# Side-chain substitutions in a minibinder for the molybdopterin synthase sulfur carrier subunit

A surface that mixes exposed hydrophobic groups with charged ones poses a chemical problem: a binder must cover the former without stranding the latter away from water. The molybdopterin synthase sulfur carrier subunit from Natrialbaceae presented such a site, with tyrosines, prolines and aliphatic residues lying among several arginines. All structures and binding outcomes described here were computed, and none was measured.

Target sequence: MSVTCDFYGPLREAVDQKTLTRDPPTDGTVGTFLESLAADYPELDDLLFEDGDLQSTANVSVNARHLRLEEGLETPLEAGDRVRLYPPIEGGRL

Starting 71-residue minibinder: SQEEKEKLIIELARIAISVIDEYDNPKDAEEDYNELKKQYEEEGESEEFLNKMRPLLNKFKKRIEKLKKKQ

Backbone model:
Amino acid sequence: MSVTCDFYGPLREAVDQKTLTRDPPTDGTVGTFLESLAADYPELDDLLFEDGDLQSTANVSVNARHLRLEEGLETPLEAGDRVRLYPPIEGGRL
Amino acid sequence: SQEEKEKLIIELARIAISVIDEYDNPKDAEEDYNELKKQYEEEGESEEFLNKMRPLLNKFKKRIEKLKKKQ
């Protein structure tokens, strides 16, 4: 089975899609999954990463749990999981 | 820490509400609501957290009901 990823706000525009599906990452982590997406979508890379690190303004959930509640980029990601990429809200005006 | 956990739960709830109109399927929003409600019920401890989360969950539920009616 695959992993589903939903995009919201500017991230939806960065990938020009509302949702996509991908095979589970080779090493089974959220980090590898996000890096693969960023490689395909440079504007998404700019929104998610800074100097190789996930930006603190990047809000990612896996099955409705904030990634930072888990193990961050080391969080396991398996077939059937749903990732949501949200826009930053902290300090921003939308 | 427990404080950081509670902050992250609140933050995700606020974010999900802020983009509620971009959930294509109300069922997806309901799934997120149910998971956040579970975290509120099972993982929340501080009075501040409970007082902040209850109105957010109520607002989320109301917004989901609006989405259902706009089919």

The binder met the target through two helices and their connecting loop. Each mutant was made from, and compared with, the best design so far, called the baseline. Residues belong to the binder unless marked as the target's.

## D28->W

D28->W scored below the baseline. This helix 2 aspartate had formed a salt bridge with target R82, whereas tryptophan offered only a backbone hydrogen bond to target R84. E22 also lost its bridge to target R12, so weaker charge pairing may explain the decline.

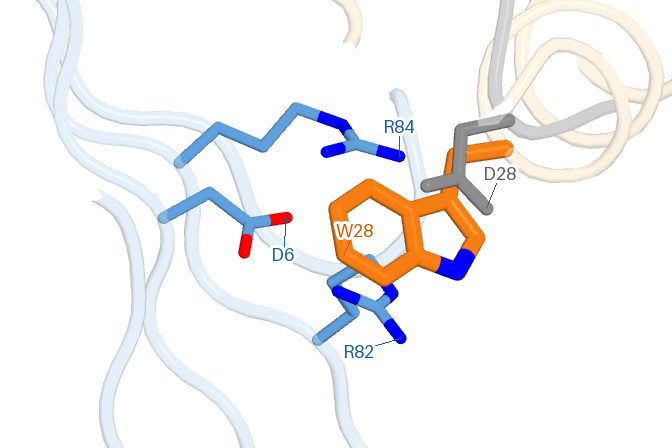
D28->W beside target D6, R82 and R84, with the old side chain gray, the new one orange and target residues blue. These views use one predicted model apiece and draw its polar contacts as dashes; only those that persist from model to model count as bonds in the text.

## L8->Y + E22->Y

The model judged L8->Y + E22->Y less likely to bind. Both sites lay in helix 1. Tyrosine at 8 kept leucine's contacts with target H66, R68 and L69. At 22 it gave up the salt bridge to target R12 and the hydrogen bond to target G9's backbone, a plausible but unisolated cause.

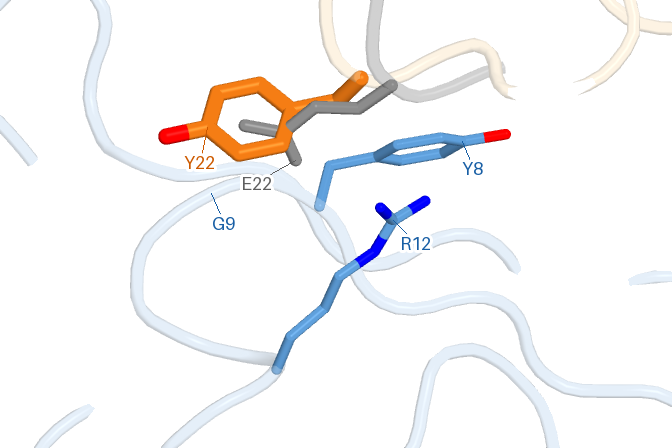
E22->Y with target Y8, G9 and R12.

## V19->A + L36->A

V19->A + L36->A was predicted to be harmful. In helix 1, V19 had rested against target Y8, Y86 and P87; alanine reached only the second of these. L36, in helix 2, had merely grazed target A64, making lost hydrophobic coverage at 19 the likelier explanation.

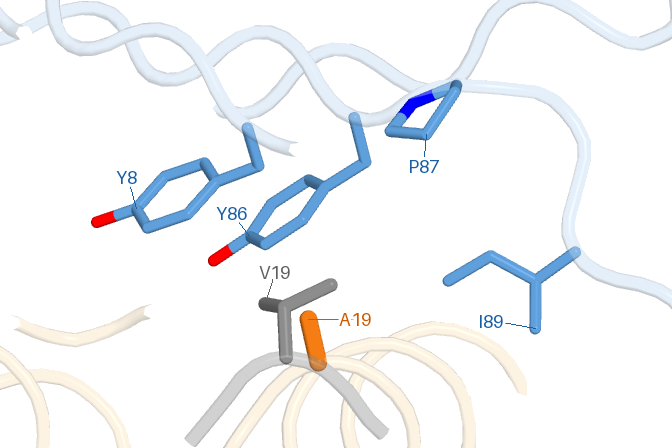
V19->A with target Y8, Y86, P87 and I89.

## L8->Y + Y23->A

L8->Y + Y23->A also fell below the baseline. Position 8 again retained its partners. In the loop, Y23 had lain against target Y8 and R84 and hydrogen-bonded to target Y86, and alanine did neither. That loss probably mattered, although L8->Y could have contributed.

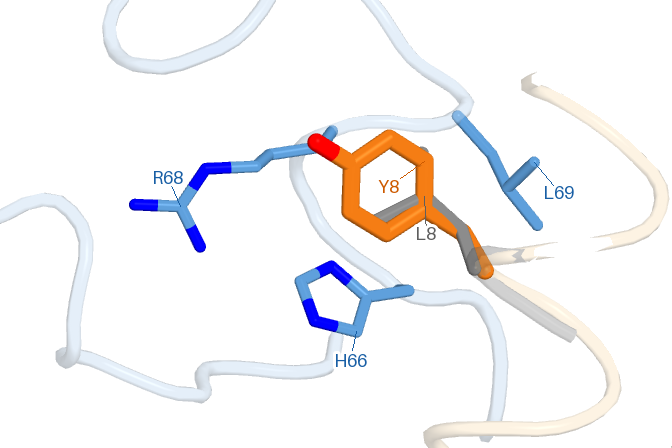
L8->Y with target H66, R68 and L69.

## K5->E

K5->E was predicted to be harmless but no improvement, and was not kept. Both side chains touched target L69 from early in helix 1, suggesting that this contact did not depend on the sign of the charge.

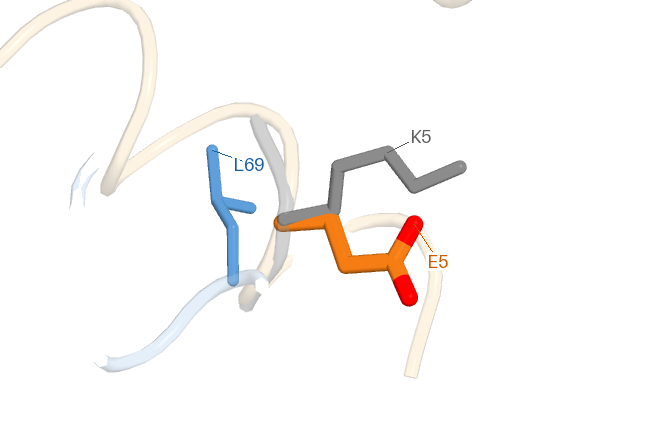
K5->E with target L69.

## E22->W + D28->E

By the model, E22->W + D28->E made binding less likely. Tryptophan lay against target G9 and R12 but could not form a salt bridge. The longer acid at 28 traded its pairing with target R82 for a hydrogen bond to target Y8, and approached the like charge of target D6. Either substitution could have been responsible.

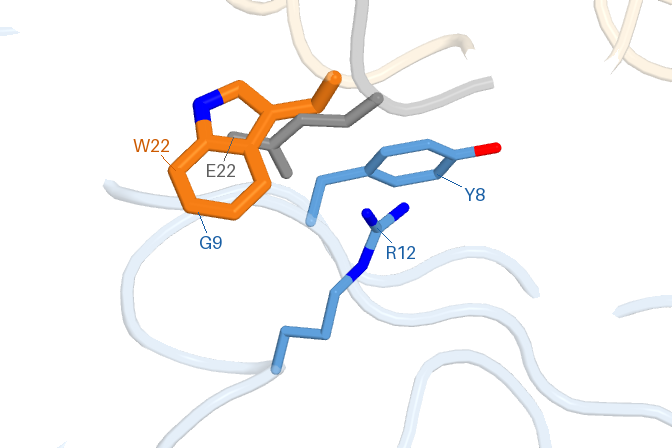
E22->W with target Y8, G9 and R12.

## E22->A + L36->V

E22->A + L36->V scored below the baseline. Alanine still touched target Y8 and kept its backbone bond to target R12, but lost the carboxylate's interactions. Valine forfeited only a marginal contact. Small and aromatic replacements of E22 had now both accompanied declines, pointing to the acid's value without isolating it.

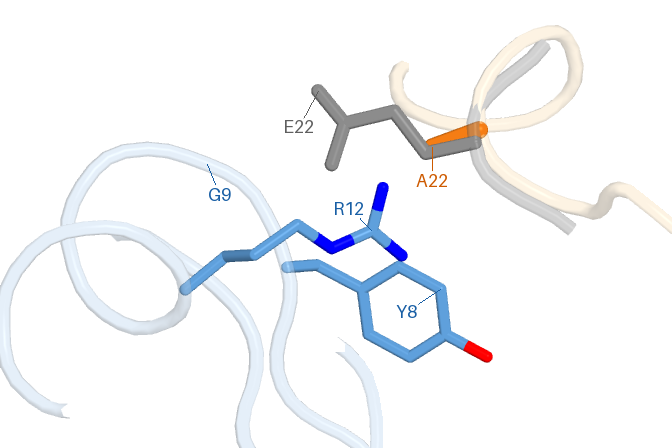
E22->A with target Y8, G9 and R12.

## E11->S + R14->K

E11->S + R14->K scored about level with the baseline and was not retained. Serine removed an acid from the vicinity of target E90, yet easing that possible repulsion brought no evident benefit. Neither new helix 1 residue contacted the target consistently.

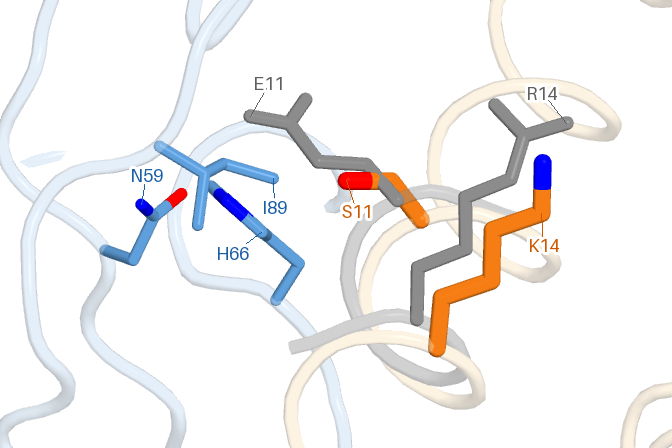
E11->S + R14->K with target N59, H66 and I89.

## Q39->V

The prediction for Q39->V was a harmful one. From helix 2, glutamine had hydrogen-bonded to the backbone of target A64 and leaned on target R65. Short, nonpolar valine only brushed that arginine. The bonds from Y23 to target Y86 and from D28 to target R82 also vanished, suggesting that glutamine helped seat the binder.

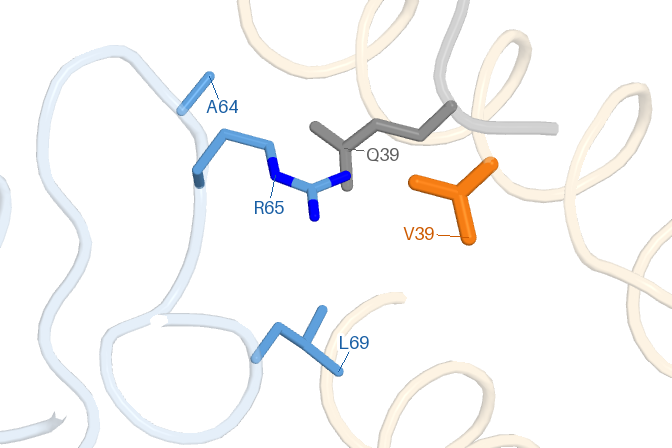
Q39->V with target A64, R65 and L69.

## S18->Q + D28->G

S18->Q + D28->G scored above the baseline and replaced it. Serine in helix 1 had scarcely reached target I89, whereas the longer glutamine hydrogen-bonded to the backbone of target P88. Glycine exchanged the salt bridge with target R82 for a backbone bond to target R84, and A16 gained contact with target Y86. Added reach or reduced crowding may have helped; the substitutions were not tested separately.

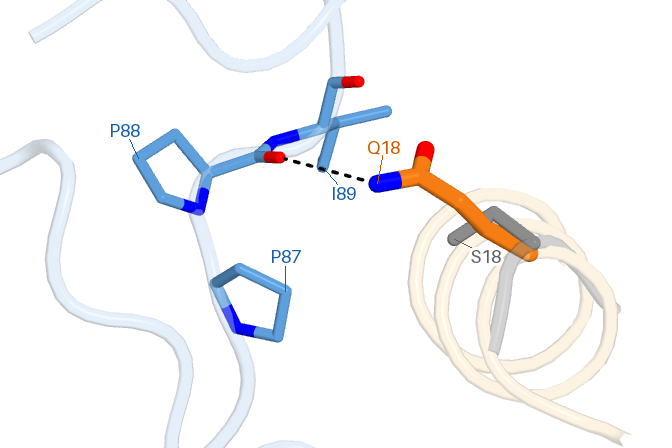
S18->Q with target P87, P88 and I89.

## D32->L

D32->L scored far below the new baseline. Leucine preserved this helix 2 position's contacts with target A64 and R84 but removed the salt bridge to the latter. Y23 also lost its hold on target R84 and Y86. Aspartate thus appeared to organize a polar network that a similarly sized hydrocarbon could not sustain.

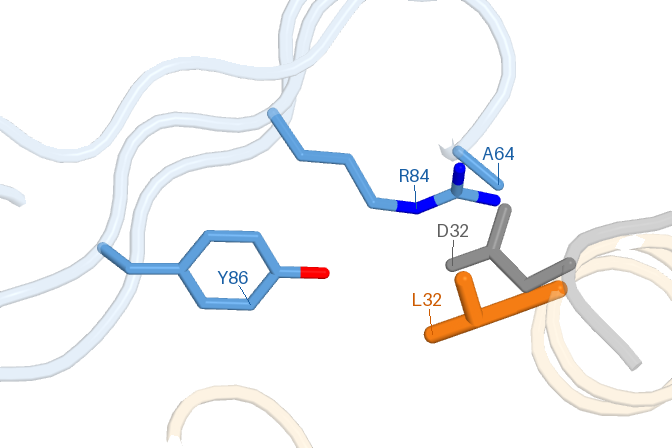
D32->L with target A64, R84 and Y86.

## E11->S + A16->I

E11->S + A16->I was much less likely to bind, by the model, which found no reliable placement for it. In the baseline, E11 had touched target I89, and A16 target Y86. Since serine had been tolerated in an earlier background, crowding by the branched isoleucine was the more plausible cause, though unproven.

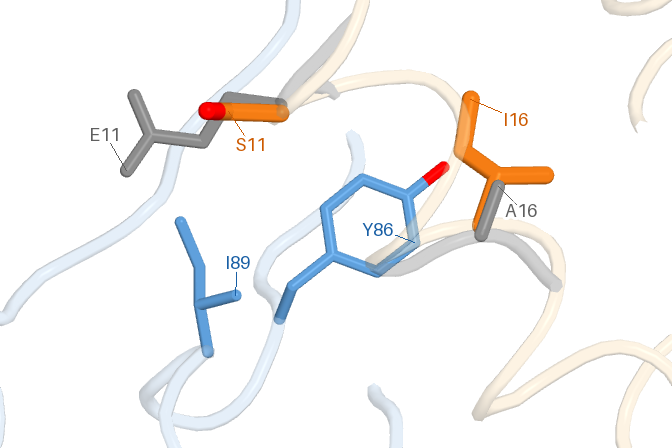
E11->S + A16->I laid onto the earlier design's pose, with target Y86 and I89.

## I15->L

I15->L was predicted to be helpful and was carried forward. Both isomers nestled against target N59, Y86 and I89 from the middle of helix 1. E11 gained a hydrogen bond to target H66, while A16 left target Y86. Leucine's different branching and greater helix propensity may have allowed a better fit.

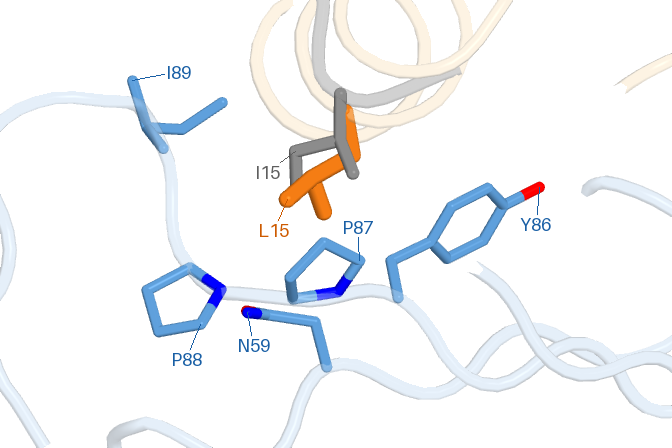
I15->L with target N59, Y86, P87, P88 and I89.

## E11->N

E11->N scored below the updated baseline. The shorter amide hydrogen-bonded to target N59 instead of target H66, and polar bonds from E22, Y23 and G28 disappeared. Glutamate, apparently dispensable earlier, seemed to matter once it had a histidine partner.

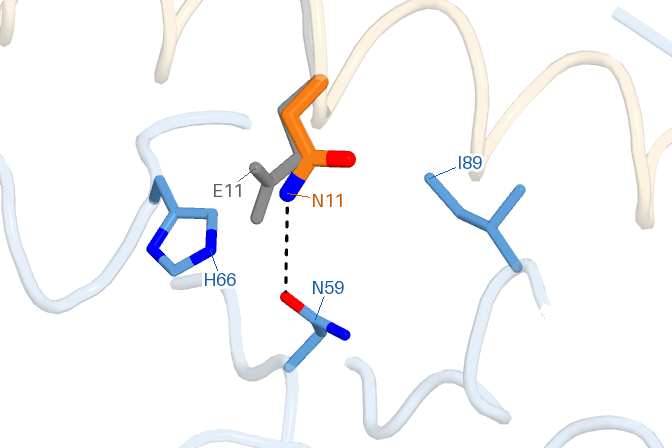
E11->N with target N59, H66 and I89.

## K5->L

The model rated K5->L very harmful. Leucine still touched target L69, so the local contacts did not explain the drop, although E11 lost its bond to target H66 and E22 its bridge to target R12. Given the earlier tolerance of glutamate, this position may prefer a charged side chain of either sign.

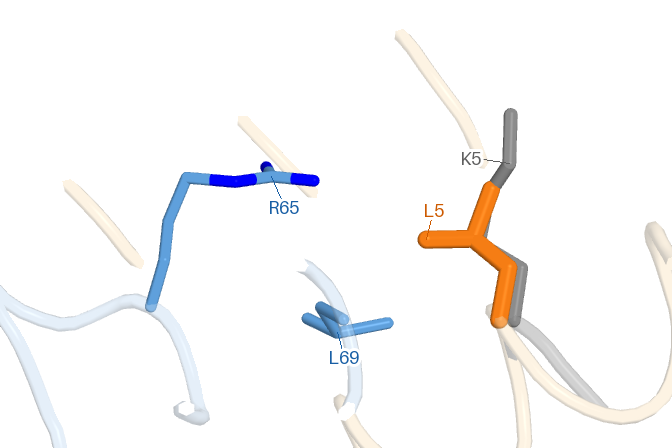
K5->L with target R65 and L69.

## L15->Q + D32->E

L15->Q + D32->E fell far below the baseline despite new hydrogen bonds, from Q15 to target P87's backbone and from E32 to target Y86. Glutamate kept the bridge to target R84 but left target A64, and E11 and Q18 lost hydrogen bonds. Burying an amide at 15 or lengthening the acid at 32 could each have been costly.

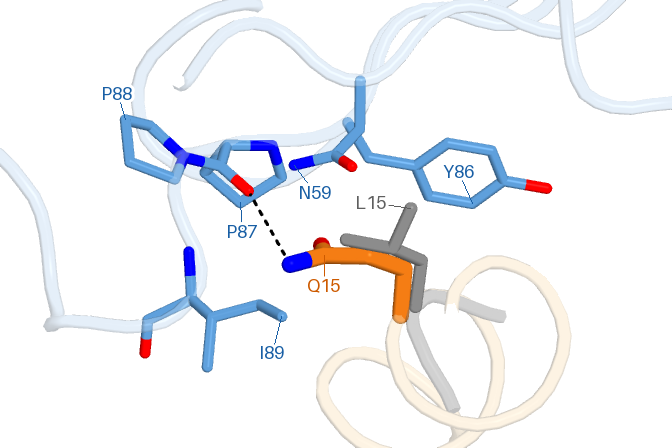
L15->Q with target N59, Y86, P87, P88 and I89.

## D24->Q

With D24->Q, predicted binding became less likely. The loop aspartate had paired with target K18, whereas neutral glutamine rested on target T19. Hydrogen bonds from E11, Y23 and G28 were lost too, consistent with the salt bridge anchoring the loop.

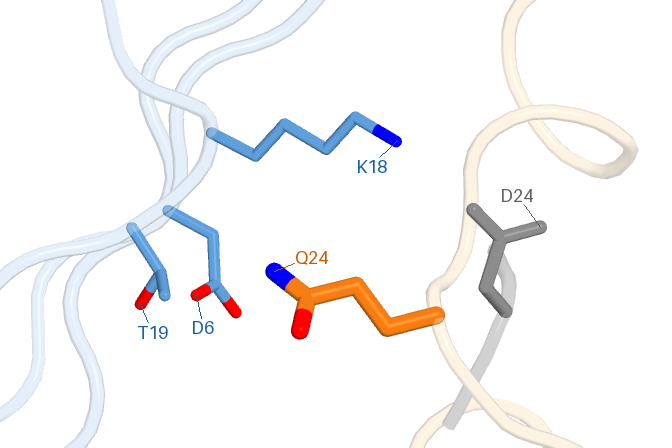
D24->Q with target D6, K18 and T19.

## G28->W

G28->W was predicted to be harmful. The indole lay against target R82, but the backbone bond to target R84 was lost. Tryptophan had now scored below both aspartate and glycine here, suggesting that bulk suited the position poorly.

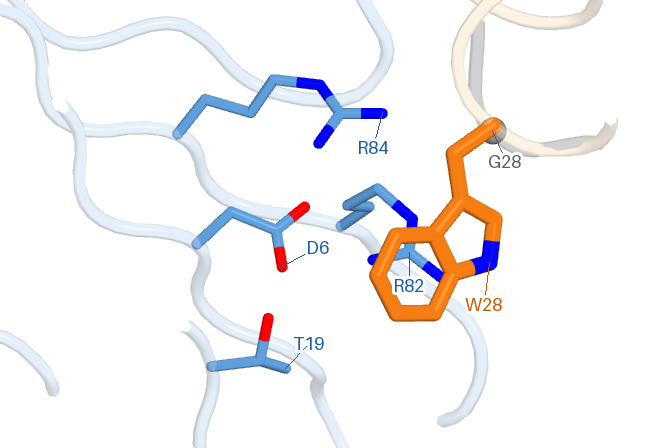
G28->W with target D6, T19, R82 and R84.

## Y23->W + A29->W

Y23->W + A29->W scored far below the baseline. W23 moved to target D6 and T19, abandoning tyrosine's contacts and its bond to target Y86. In helix 2, where alanine had just grazed target R84, W29 took over contact with target Y8 and R84, possibly displacing residue 23. E22 also lost its bridge to target R12.

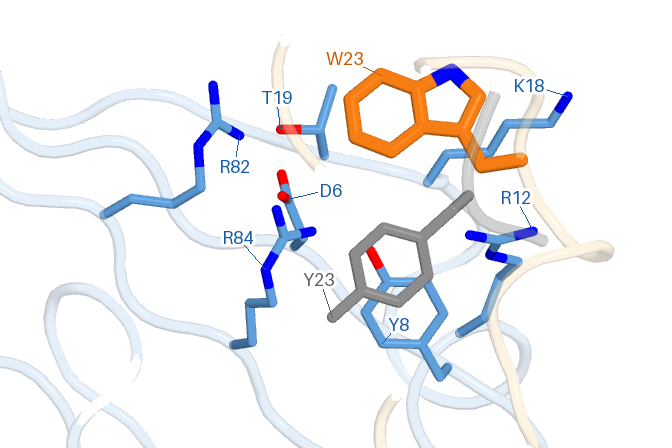
Y23->W + A29->W with target D6, Y8, R12, K18, T19, R82 and R84.

## The resulting design and the preferences of the site

The best design carried I15->L + S18->Q + D28->G. It scored far above the starting binder, with a confidently predicted interface.

Final sequence: SQEEKEKLIIELARLAIQVIDEYDNPKGAEEDYNELKKQYEEEGESEEFLNKMRPLLNKFKKRIEKLKKKQ

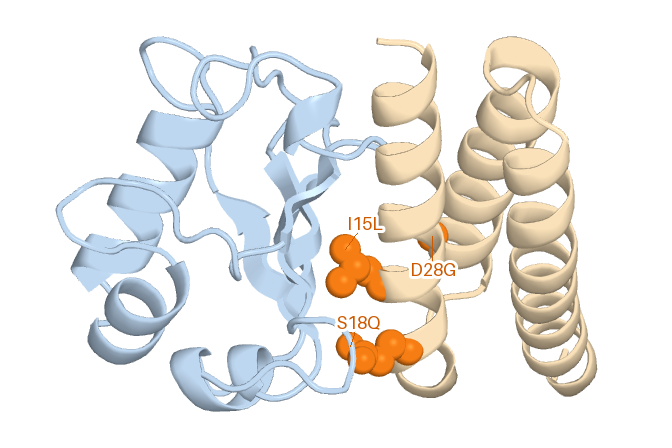
The final complex, with the target pale blue, the binder pale orange and side chains that differ from the start as orange spheres.

The predictions favored an aliphatic face on helix 1, with L8, L12, L15 and V19 covering the target from L69 and H66 across to Y86 and I89. L12 was never varied, and leucine outperformed isoleucine at 15. Tyrosine at 23 extended this face while hydrogen-bonding to target Y86.

Around that face, the model preferred acids matched to particular target residues: E11 to H66, E22 to R12, D24 to K18 and D32 to R84. Glutamines at 18 and 39 reached the target's backbone. The support for positions 18, 19, 22 and 23 came only from paired substitutions.

The predictions argued against hydrophobic replacements at 5, 32 and 39 and against tryptophan at 28. More tentatively, they disfavored bulk at 16 and 29, aromatics at 8 and 22, and a polar residue at 15. The favored design kept small residues at 16, 28 and 29, aliphatic ones over the target's hydrophobic patch, and polar partners around its rim.